A Minibinder for a Bacterial Amino-Acid Acetyltransferase

The target is a bacterial amino-acid acetyltransferase, an enzyme of the family that transfers an acetyl group from acetyl-CoA to an amino acid. The sequence used may be one domain of the protein.

Target sequence: MTLTIRAARPGDLVAIQALLSSAGLPLQGVTEHLPHFHVAEQAGALLAVAGLEVYATGGLLRSVAVAEKVKGLGVGSNLVRRVLAQADEDRLPALYLLTTTAADYFPRFGFVRIDRGMLPPELNSSEELRGACPASAIVMRRSSSESVGGS

The site combines a strand residue (Ala7), helical residues (Pro10, Gly11, Leu13, Gln86, Asp90, Glu127, Arg130) and a loop surface formed by Ala8, Arg9, Gln28 and the run from Thr31 to His36. Its chemistry is mixed: Pro10, Leu13, Leu34 and Pro35 offer nonpolar surface, Arg9 and Arg130 are positive, and Glu32, Asp90 and Glu127 are negative.

The binder is a 92-residue minibinder, which meets this site mainly through strands 3, 4 and 5 and nearby loops.

Starting binder sequence: SEEEEEEEDEGGTIRRLPKKGGELRLRAKAKNIEQLIKILRRMLRLIEKEEKKEPDKKYEIEVAISRDKKGNYHIVIGRYKSEEELEKEEEQ

Structure prediction before any mutation:
């Protein structure tokens, strides 16, 4: 199985939305931030997605979903690593995410749990945060690669 | 990132994202249909300007438009080399 990881294109929107919907993930804000999304595809079929919302004070990692047929093959991790690499190239000082179910997955990428009050205020403009994430979601932060280094 | 403002007027602001492999990627926001019409025309003129730089190459144009809960429209347009052009580059 050969998968290509690439930046999302506008033509991917419907397939991205379908994948997010089947994973029970929010669709708010996807179009606005689509240029910072990445996808994994095989022969034109979109099988995984990972998104980033970019702000001056940091990025919001969101919309990580993998189709069932390719789960367990490292596709999700490779997508997350690609998004992290892009964020480092863009010199974002930190990345954030909110999760109810995956708090044990993200530490492998350098994310640590933080208090929700520590989210930069600028991220409050996120449509996902304003309308889609439950108040019970765990908030995590990853500092820039030089802060996490060598892990 | 060196995302740049290309145009700003009463019809809204167009942002150009950094080029990747000769691609043109634009995003914009419009507060209503009237602004959307104006901003789409300006975005297409930017694409026309890029096409004039390489008139012998074929590109594909992709567009996504969505309306958010506040009633704003979000537009993303991407211009990418065609499959034919990518195959020519691989042969060289």
């Amino acid at each position: 199985m050969t998968l290509t990881i690439r930046a999302a294109r506008p033509g991917d929107l419907v397939a991205i939305q379908a994948l997010l919907s089947s994973a029970g993930l929010p669709l708010q804000g996807v179009t606005e931030h689509l240029p910072h999304f990445h996808v994994a595809e095989q022969a034109g079929a979109l099988l995984a997605v990972a998104g980033l919302e970019v702000y001056a004070t940091g990025g919001l990692l969101r919309s990580v979903a993998v189709a069932e047929k390719v789960k367990g093959l490292g596709v999700g991790s490779n997508l997350v690593r690609r998004v992290l690499a892009q964020a480092d190239e863009d010199r974002l000082p930190a990345l954030y995410l909110l999760t109810t179910t995956a708090a044990d997955y993200f530490p492998r990428f350098g994310f640590v749990r933080i208090d929700r009050g520590m989210l930069p205020p600028e991220l409050n403009s996120s449509e996902e945060l304003r309308g889609a994430c439950p108040a019970s979601a765990i908030v995590m932060r990853r500092s820039s690669s030089e802060s996490v280094g060598g892990s | 990132s060196e995302e740049e403002e290309e145009e700003e007027d009463e019809g809204g602001t167009i942002r150009r994202l950094p080029k990747k492999g000769g691609e043109l990627r634009l995003r914009a926001k419009a507060k209503n249909i009237e602004q959307l019409i104006k901003i789409l025309r300006r975005m297409l003129r930017l694409i026309e300007k890029e096409e004039k730089k390489e008139p012998d190459k074929k590109y594909e144009i992709e567009v996504a438009i969505s309306r958010d809960k506040k009633g704003n429209y979000h537009i993303v347009i991407g211009r990418y080399k065609s499959e034919e052009e990518l195959e020519k580059e691989e042969e060289q």

All structures and outcomes below are computed; the changes in binding are predictions, not measurements. Each variant is compared with the parent, the best design so far.

1. Against the parent, the E62L + G78M variant is predicted to lose heavily on affinity, and the parent is kept. In the parent, the binder's Glu62, on strand 4, forms a salt bridge with target Arg9, packs against Arg9 and Pro10, and hydrogen-bonds to the backbone of Gly11. Gly78, on strand 5, only grazes Pro10. The variant has no reliably predicted placement, so its new contacts cannot be read. Leucine cannot pair with Arg9, a likely part of the loss, but G78M is not separated from it.

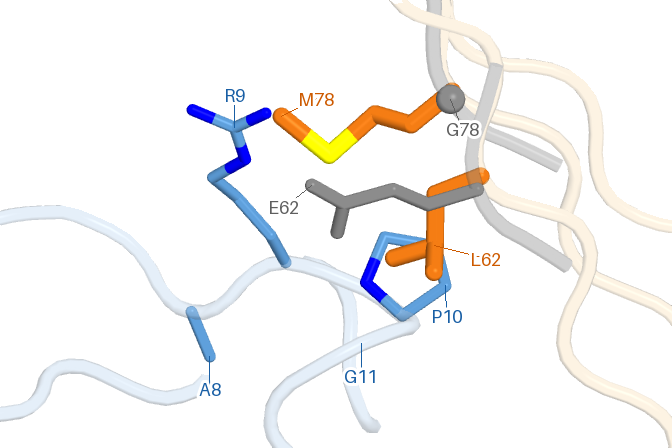
E62L + G78M laid onto the earlier design's pose, with the old side chains in gray, the new ones in orange and target residues Ala8, Arg9, Pro10 and Gly11 in blue. Dashes in these pictures mark polar contacts in a single prediction; the text goes by what most predictions agree on, which may be fewer bonds.

2. For the binder carrying S66T + Y80F, the association with the target is predicted to be strongly disfavored relative to the parent, which stays in place. Ser66, on strand 4 of the binder, hydrogen-bonds to and packs against target Thr31; Tyr80, on strand 5, packs against Arg9 and Pro10. The prediction does not settle on a dependable pose for the variant. Both substitutions are chemically mild, and the parent's contacts do not explain so large an effect.

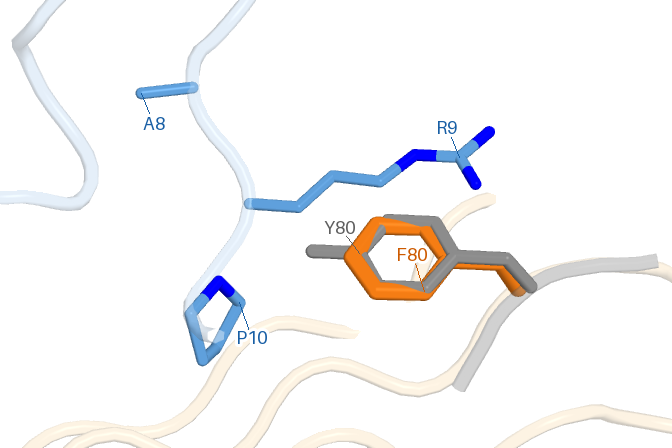
Y80F, shown with target residues Ala8, Arg9 and Pro10.

3. Variant E5I + K20R: the binder is likely tighter than the parent, and it becomes the new parent. Residue 5, on strand 1, has no steady target contact before or after. Residue 20 lies in a loop, where the lysine has only a slight contact with target Gln86. The arginine packs against Ala7 and Gln86 and forms a salt bridge with Asp90. Arginine's larger charged group probably suits this acidic spot better, although the pair was not split.

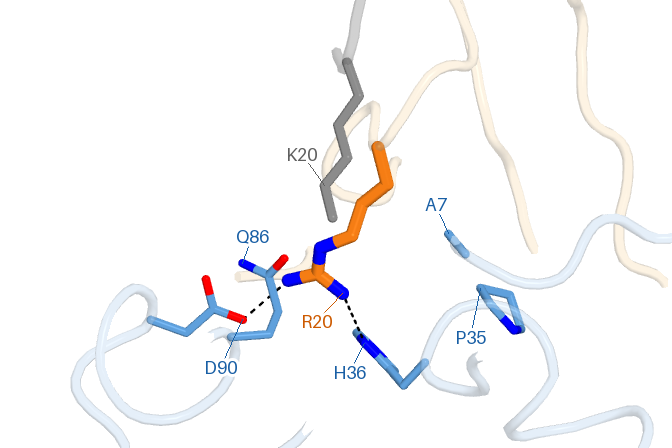
K20R, shown with target residues Ala7, Pro35, His36, Gln86 and Asp90.

4. Against the parent, the E2Y + P18S variant is predicted to lose heavily on affinity, so the parent carries on. Both residues are in loops. Glu2 of the binder hydrogen-bonds to target His36, whereas Tyr2 makes only marginal contact with His36 and Asp90. Position 18 has no steady contact in either form. Arg20 also loses its packing on Gln86 and its salt bridge with Asp90. Losing these polar interactions plausibly accounts for much of the change.

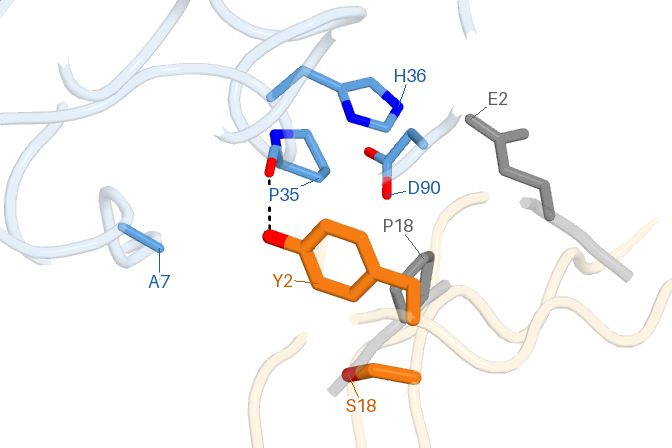
E2Y + P18S, with the old binder laid onto the new pose and target residues Ala7, Pro35, His36 and Asp90 drawn.

5. For the binder carrying L17I + E62R, the association with the target is predicted to be strongly disfavored relative to the parent, which is retained. The binder adopts a different pose. Residue 17, in a loop, packs against target Pro35 as leucine but against target Gln17 and Leu27 as isoleucine. Arg62 still hydrogen-bonds to the backbone of Gly11 and packs against Gly11 and Val14, but the salt bridge with Arg9 is gone. Placing a positive charge where Glu62 had faced Arg9 may help drive the shift; the share due to L17I is unknown.

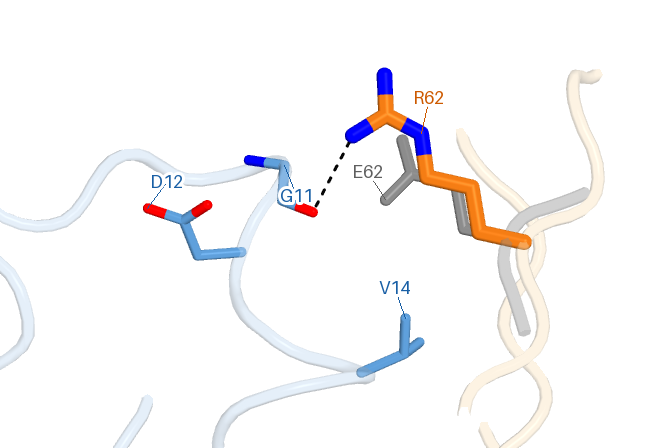
E62R, with the old binder laid onto the new pose and target residues Gly11, Asp12 and Val14 drawn.

6. Variant P18A + V76E: the binder is likely much looser than the parent, and the parent does not change. Val76, on strand 5 of the binder, packs against target Pro10 and Pro35, while loop residue Pro18 has no steady contact. No trustworthy arrangement is predicted for the variant. A charged glutamate is a poor match for two prolines, which makes V76E the likelier source of trouble, though not a proven one.

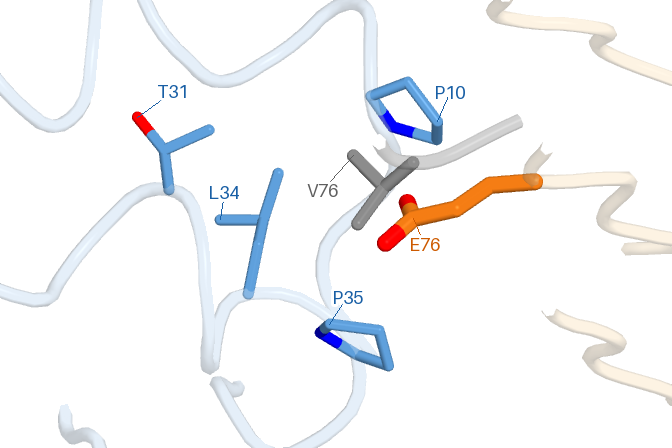
V76E, shown with target residues Pro10, Thr31, Leu34 and Pro35.

7. Against the parent, the E34K + S66T variant is predicted to win on affinity, and it becomes the new parent. Residue 34, on helix 1, has no steady target contact in either form. Thr66 keeps the hydrogen bond and packing that Ser66 made with target Thr31. Elsewhere, Glu2 now packs against His36 and Arg27 against Pro35, while Arg20 loses its packing on Gln86. Threonine's extra methyl group may add a little contact while keeping the hydroxyl, but E34K could also contribute.

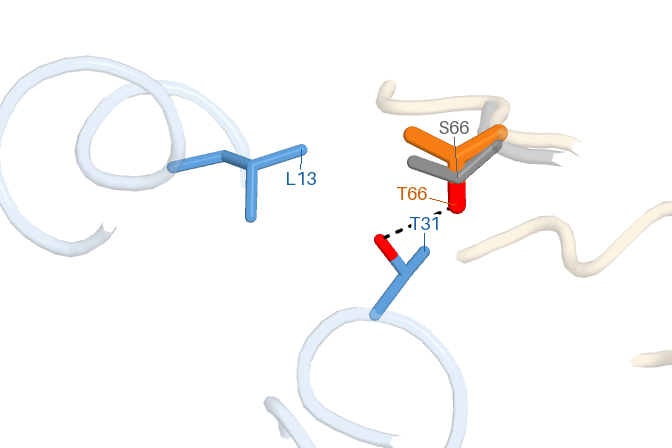
S66T, shown with target residues Leu13 and Thr31.

8. For the binder carrying R25Q + Y80F, the association with the target is predicted to be disfavored relative to the parent, which is kept. Arg25, on strand 3, hydrogen-bonds to the backbone of target Pro35; Gln25 has only faint contact with Ala8, Pro10 and Pro35. Phe80 keeps the packing of Tyr80 on Arg9 and Pro10. Arg27 loses its packing on Pro35. The shorter, uncharged glutamine probably cannot replace Arg25 here, though Y80F may also matter.

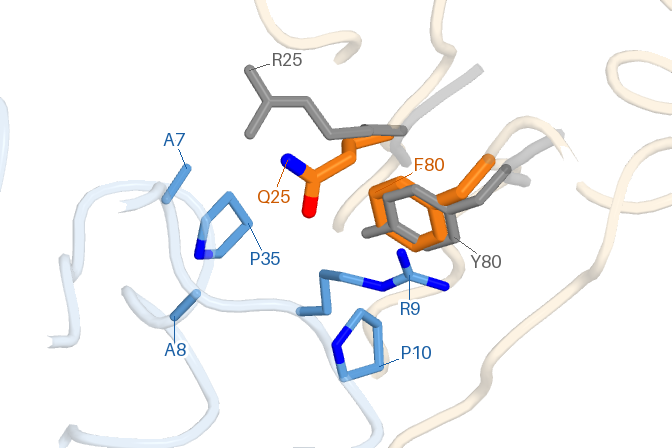
Y80F + R25Q, shown with target residues Ala7, Ala8, Arg9, Pro10 and Pro35.

9. Variant R25Q + I75V: the binder is likely looser than the parent, and the parent stands. Gln25 again loses the hydrogen bond to the backbone of Pro35, leaving slight contact with Ala8 and Pro35. Residue 75, on strand 5, has no steady target contact in either form. Arg20 gains a hydrogen bond to His36 and packing on Gln86, and Arg27 gains a salt bridge with Glu32, but Glu2 loses its packing on His36 and Arg27 its packing on Pro35. With R25Q common to this variant and the previous one, the lost Arg25 interaction is the more probable cause.

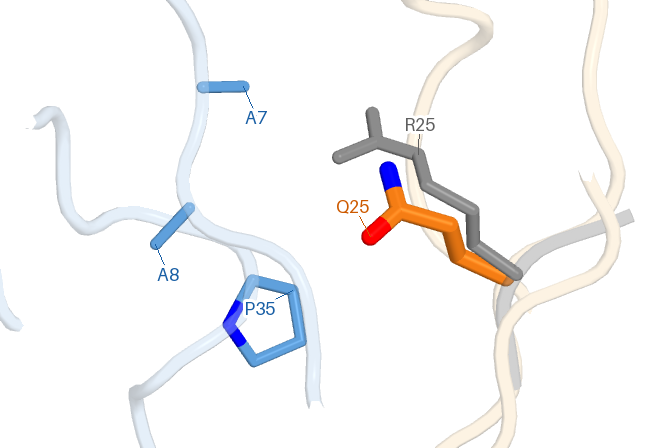
R25Q, shown with target residues Ala7, Ala8 and Pro35.

10. Against the parent, the E51T + Y80F variant is predicted to lose heavily on affinity, leaving the parent in place. Glu51, on helix 1, has no steady contact with the target; Tyr80 packs against Arg9 and Pro10. The variant's placement is too uncertain to interpret. Phenylalanine lacks only tyrosine's hydroxyl and can still pack, so the contacts offer no clear reason for the size of the loss.

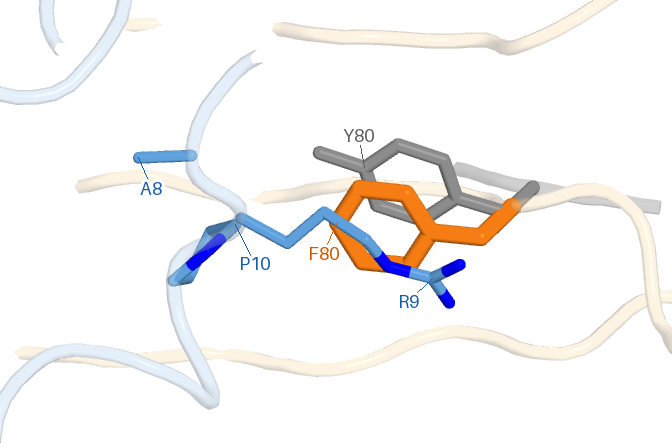
Y80F, with the variant laid onto the earlier design's pose and target residues Ala8, Arg9 and Pro10 drawn.

11. For the binder carrying L17K + R25L, the association with the target is predicted to be disfavored relative to the parent, which remains. Lys17 keeps Leu17's packing on Pro35 and His36 and adds a hydrogen bond to the backbone of Pro35. Leu25 packs against Pro35 but loses Arg25's hydrogen bond to that backbone, and Glu2 loses its hydrogen bond to His36. Leucine's side chain cannot hydrogen-bond, a likely cost at position 25, though L17K is not cleared.

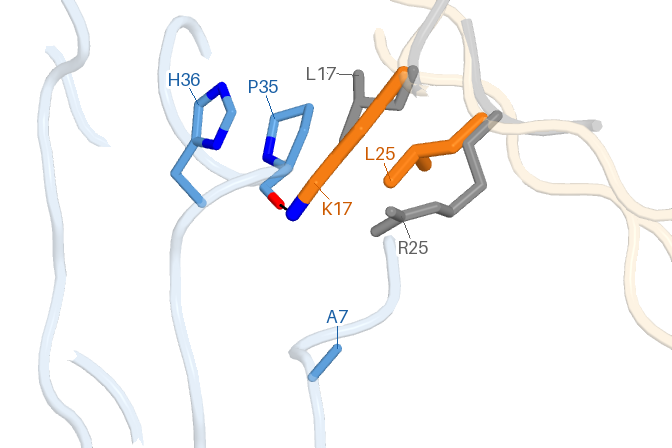
L17K + R25L, shown with target residues Ala7, Pro35 and His36.

12. Variant K19P + E91K: the binder is likely on par with the parent, and the parent is not replaced. Residue 19 is in a loop and residue 91 on helix 2; neither has a steady target contact before or after. Their distance from the interface probably explains the small effect, even with the charge reversed at position 91.

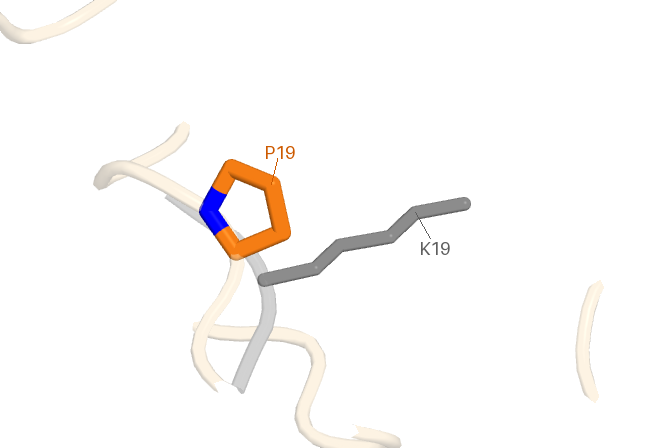
K19P, with no target residue close enough to be drawn.

13. Against the parent, the H74Y + I77L variant is predicted to lose on affinity, and the parent is retained. Both residues are on strand 5. Tyr74 packs against target Thr31 and Glu32 as His74 does, and residue 77 barely reaches Pro10 in either form. Arg20 gains a hydrogen bond to His36 and packing on Gln86, and Arg25 gains packing on Pro35. Arg27 loses its packing on Pro35, and Lys70 its salt bridge with Glu127. That lost charge pair may contribute, but the direct contacts do not explain the result.

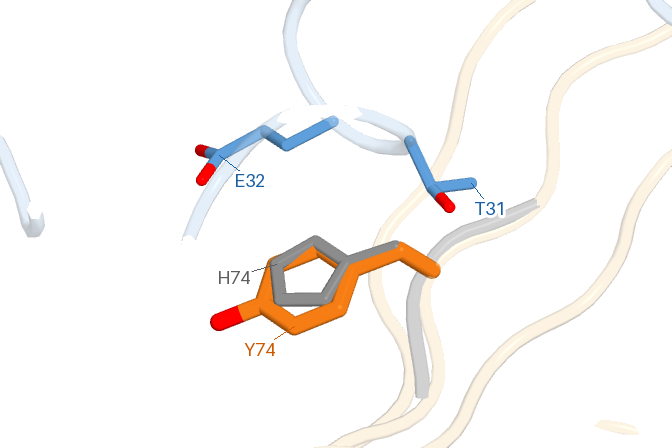
H74Y, shown with target residues Thr31 and Glu32.

14. For the binder carrying L17E + K69R, the association with the target is predicted to be strongly disfavored relative to the parent, which is unchanged. Glu17 still packs against Pro35 and hydrogen-bonds to His36, replacing Leu17's packing on both. Residue 69, also in a loop, has minimal contact with Gln28 either way. Arg25 gains packing on Pro35, but Glu2 loses both its hydrogen bond to and its packing on His36. A second acid beside His36 may compete with Glu2 for it.

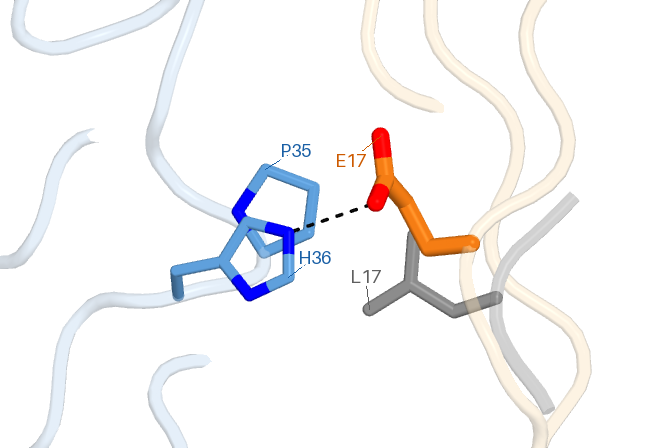
L17E, shown with target residues Pro35 and His36.

15. Variant R27N + E62Q: the binder is likely much looser than the parent, and the parent continues. On strand 3, Asn27 keeps Arg27's hydrogen bond to the backbone of Glu32 and its packing on Pro35. Gln62 keeps the packing on Arg9 and Pro10 and the hydrogen bond to the backbone of Gly11, but not the salt bridge with Arg9. Glu2 also loses its contacts with His36. The neutral amide's inability to pair with Arg9 is a plausible reason, with R27N not excluded.

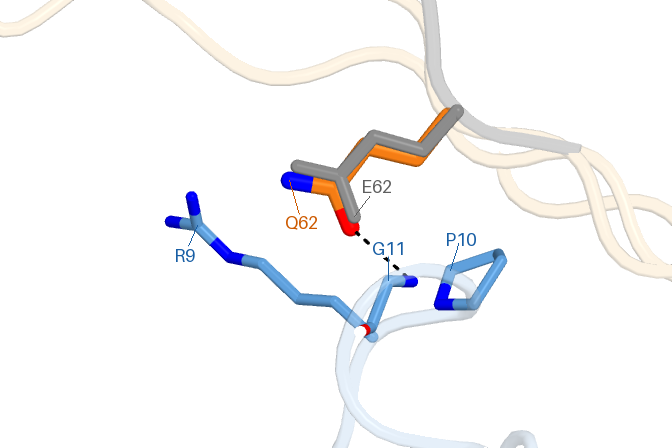
E62Q, shown with target residues Arg9, Pro10 and Gly11.

16. Against the parent, the H74Y + Y80E variant is predicted to lose heavily on affinity, so the parent is kept. In the parent, His74 packs against Thr31 and Glu32, and Tyr80 against Arg9 and Pro10. No settled pose emerges for the variant. Glutamate removes the aromatic ring that rests on Pro10, a possible cause, although this would not explain the Y80F results and H74Y is also present.

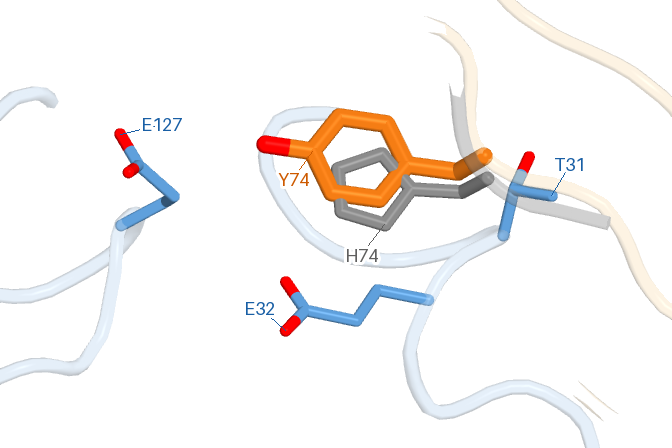
H74Y, shown with target residues Thr31, Glu32 and Glu127.

17. For the binder carrying V63E + V76A, the association with the target is predicted to be strongly disfavored relative to the parent, which is again retained. Residue 63, on strand 4, touches Pro10 only lightly in both forms. Ala76 still packs against Pro10 and Pro35. Alanine's smaller side chain probably fills that nonpolar surface less well, while V63E brings a charge near Pro10; the two effects cannot be separated.

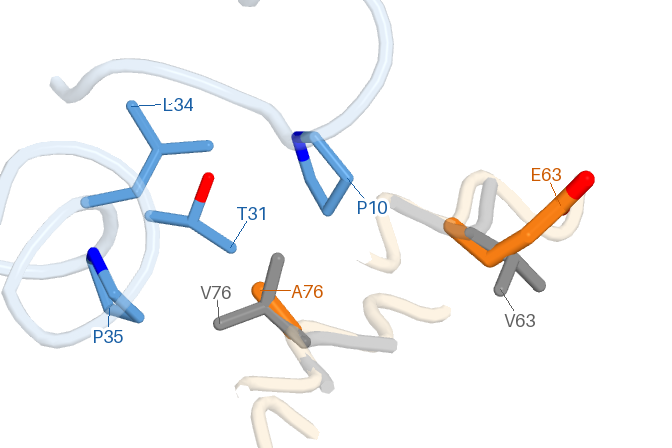
V76A + V63E, shown with target residues Pro10, Thr31, Leu34 and Pro35.

The best design is therefore the parent established by E34K + S66T, which also carries E5I + K20R. It is predicted to bind far better than the starting binder.

Final binder sequence: SEEEIEEEDEGGTIRRLPKRGGELRLRAKAKNIKQLIKILRRMLRLIEKEEKKEPDKKYEIEVAITRDKKGNYHIVIGRYKSEEELEKEEEQ

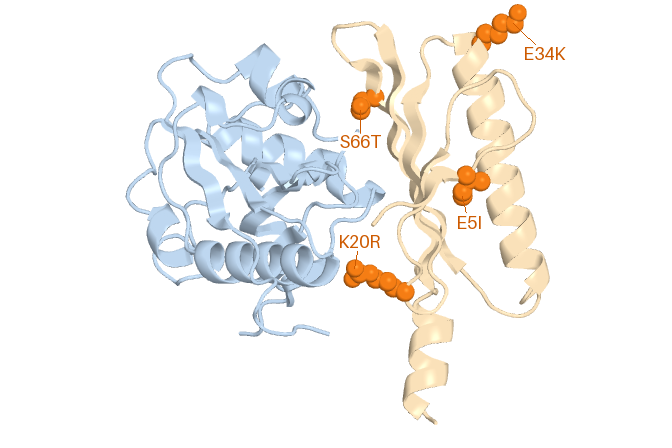
The whole final complex, with the target in pale blue, the binder in pale orange and the side chains that differ from the start as orange spheres.

What this target wants from a binder, as far as the predictions show, is charge and polarity matched to each spot around a nonpolar center. At position 62 they favor glutamate, which pairs with Arg9 and reaches the backbone of Gly11; leucine, arginine and glutamine all appear in strongly disfavored pairs. At position 76 they favor valine against Pro10 and Pro35, with both glutamate and the smaller alanine in losing pairs. Ala64 also packs against Pro10 and Leu13, but it was never varied.

Near Pro35, the predictions favor Arg25 for its hydrogen bond to the backbone, and Leu17 over isoleucine, lysine or glutamate, though each alternative at position 17 came with a second change. Glu2 suits His36, and Arg20 is favored over lysine beside Gln86 and Asp90; in the final model it hydrogen-bonds to Gln86. Threonine at position 66 serves Thr31 well in the final design, though S66T also appears in one losing pair.

Tyr80 and His74 are best left alone: every pair that altered either is disfavored, for reasons the contacts only partly reveal. Lys70, never varied, pairs with Glu127 despite lying near Arg130. The main things to avoid are charge against the prolines, loss of the acid facing Arg9, and loss of the Arg25 hydrogen bond. Positions without target contact, such as 19 and 91, appear more tolerant.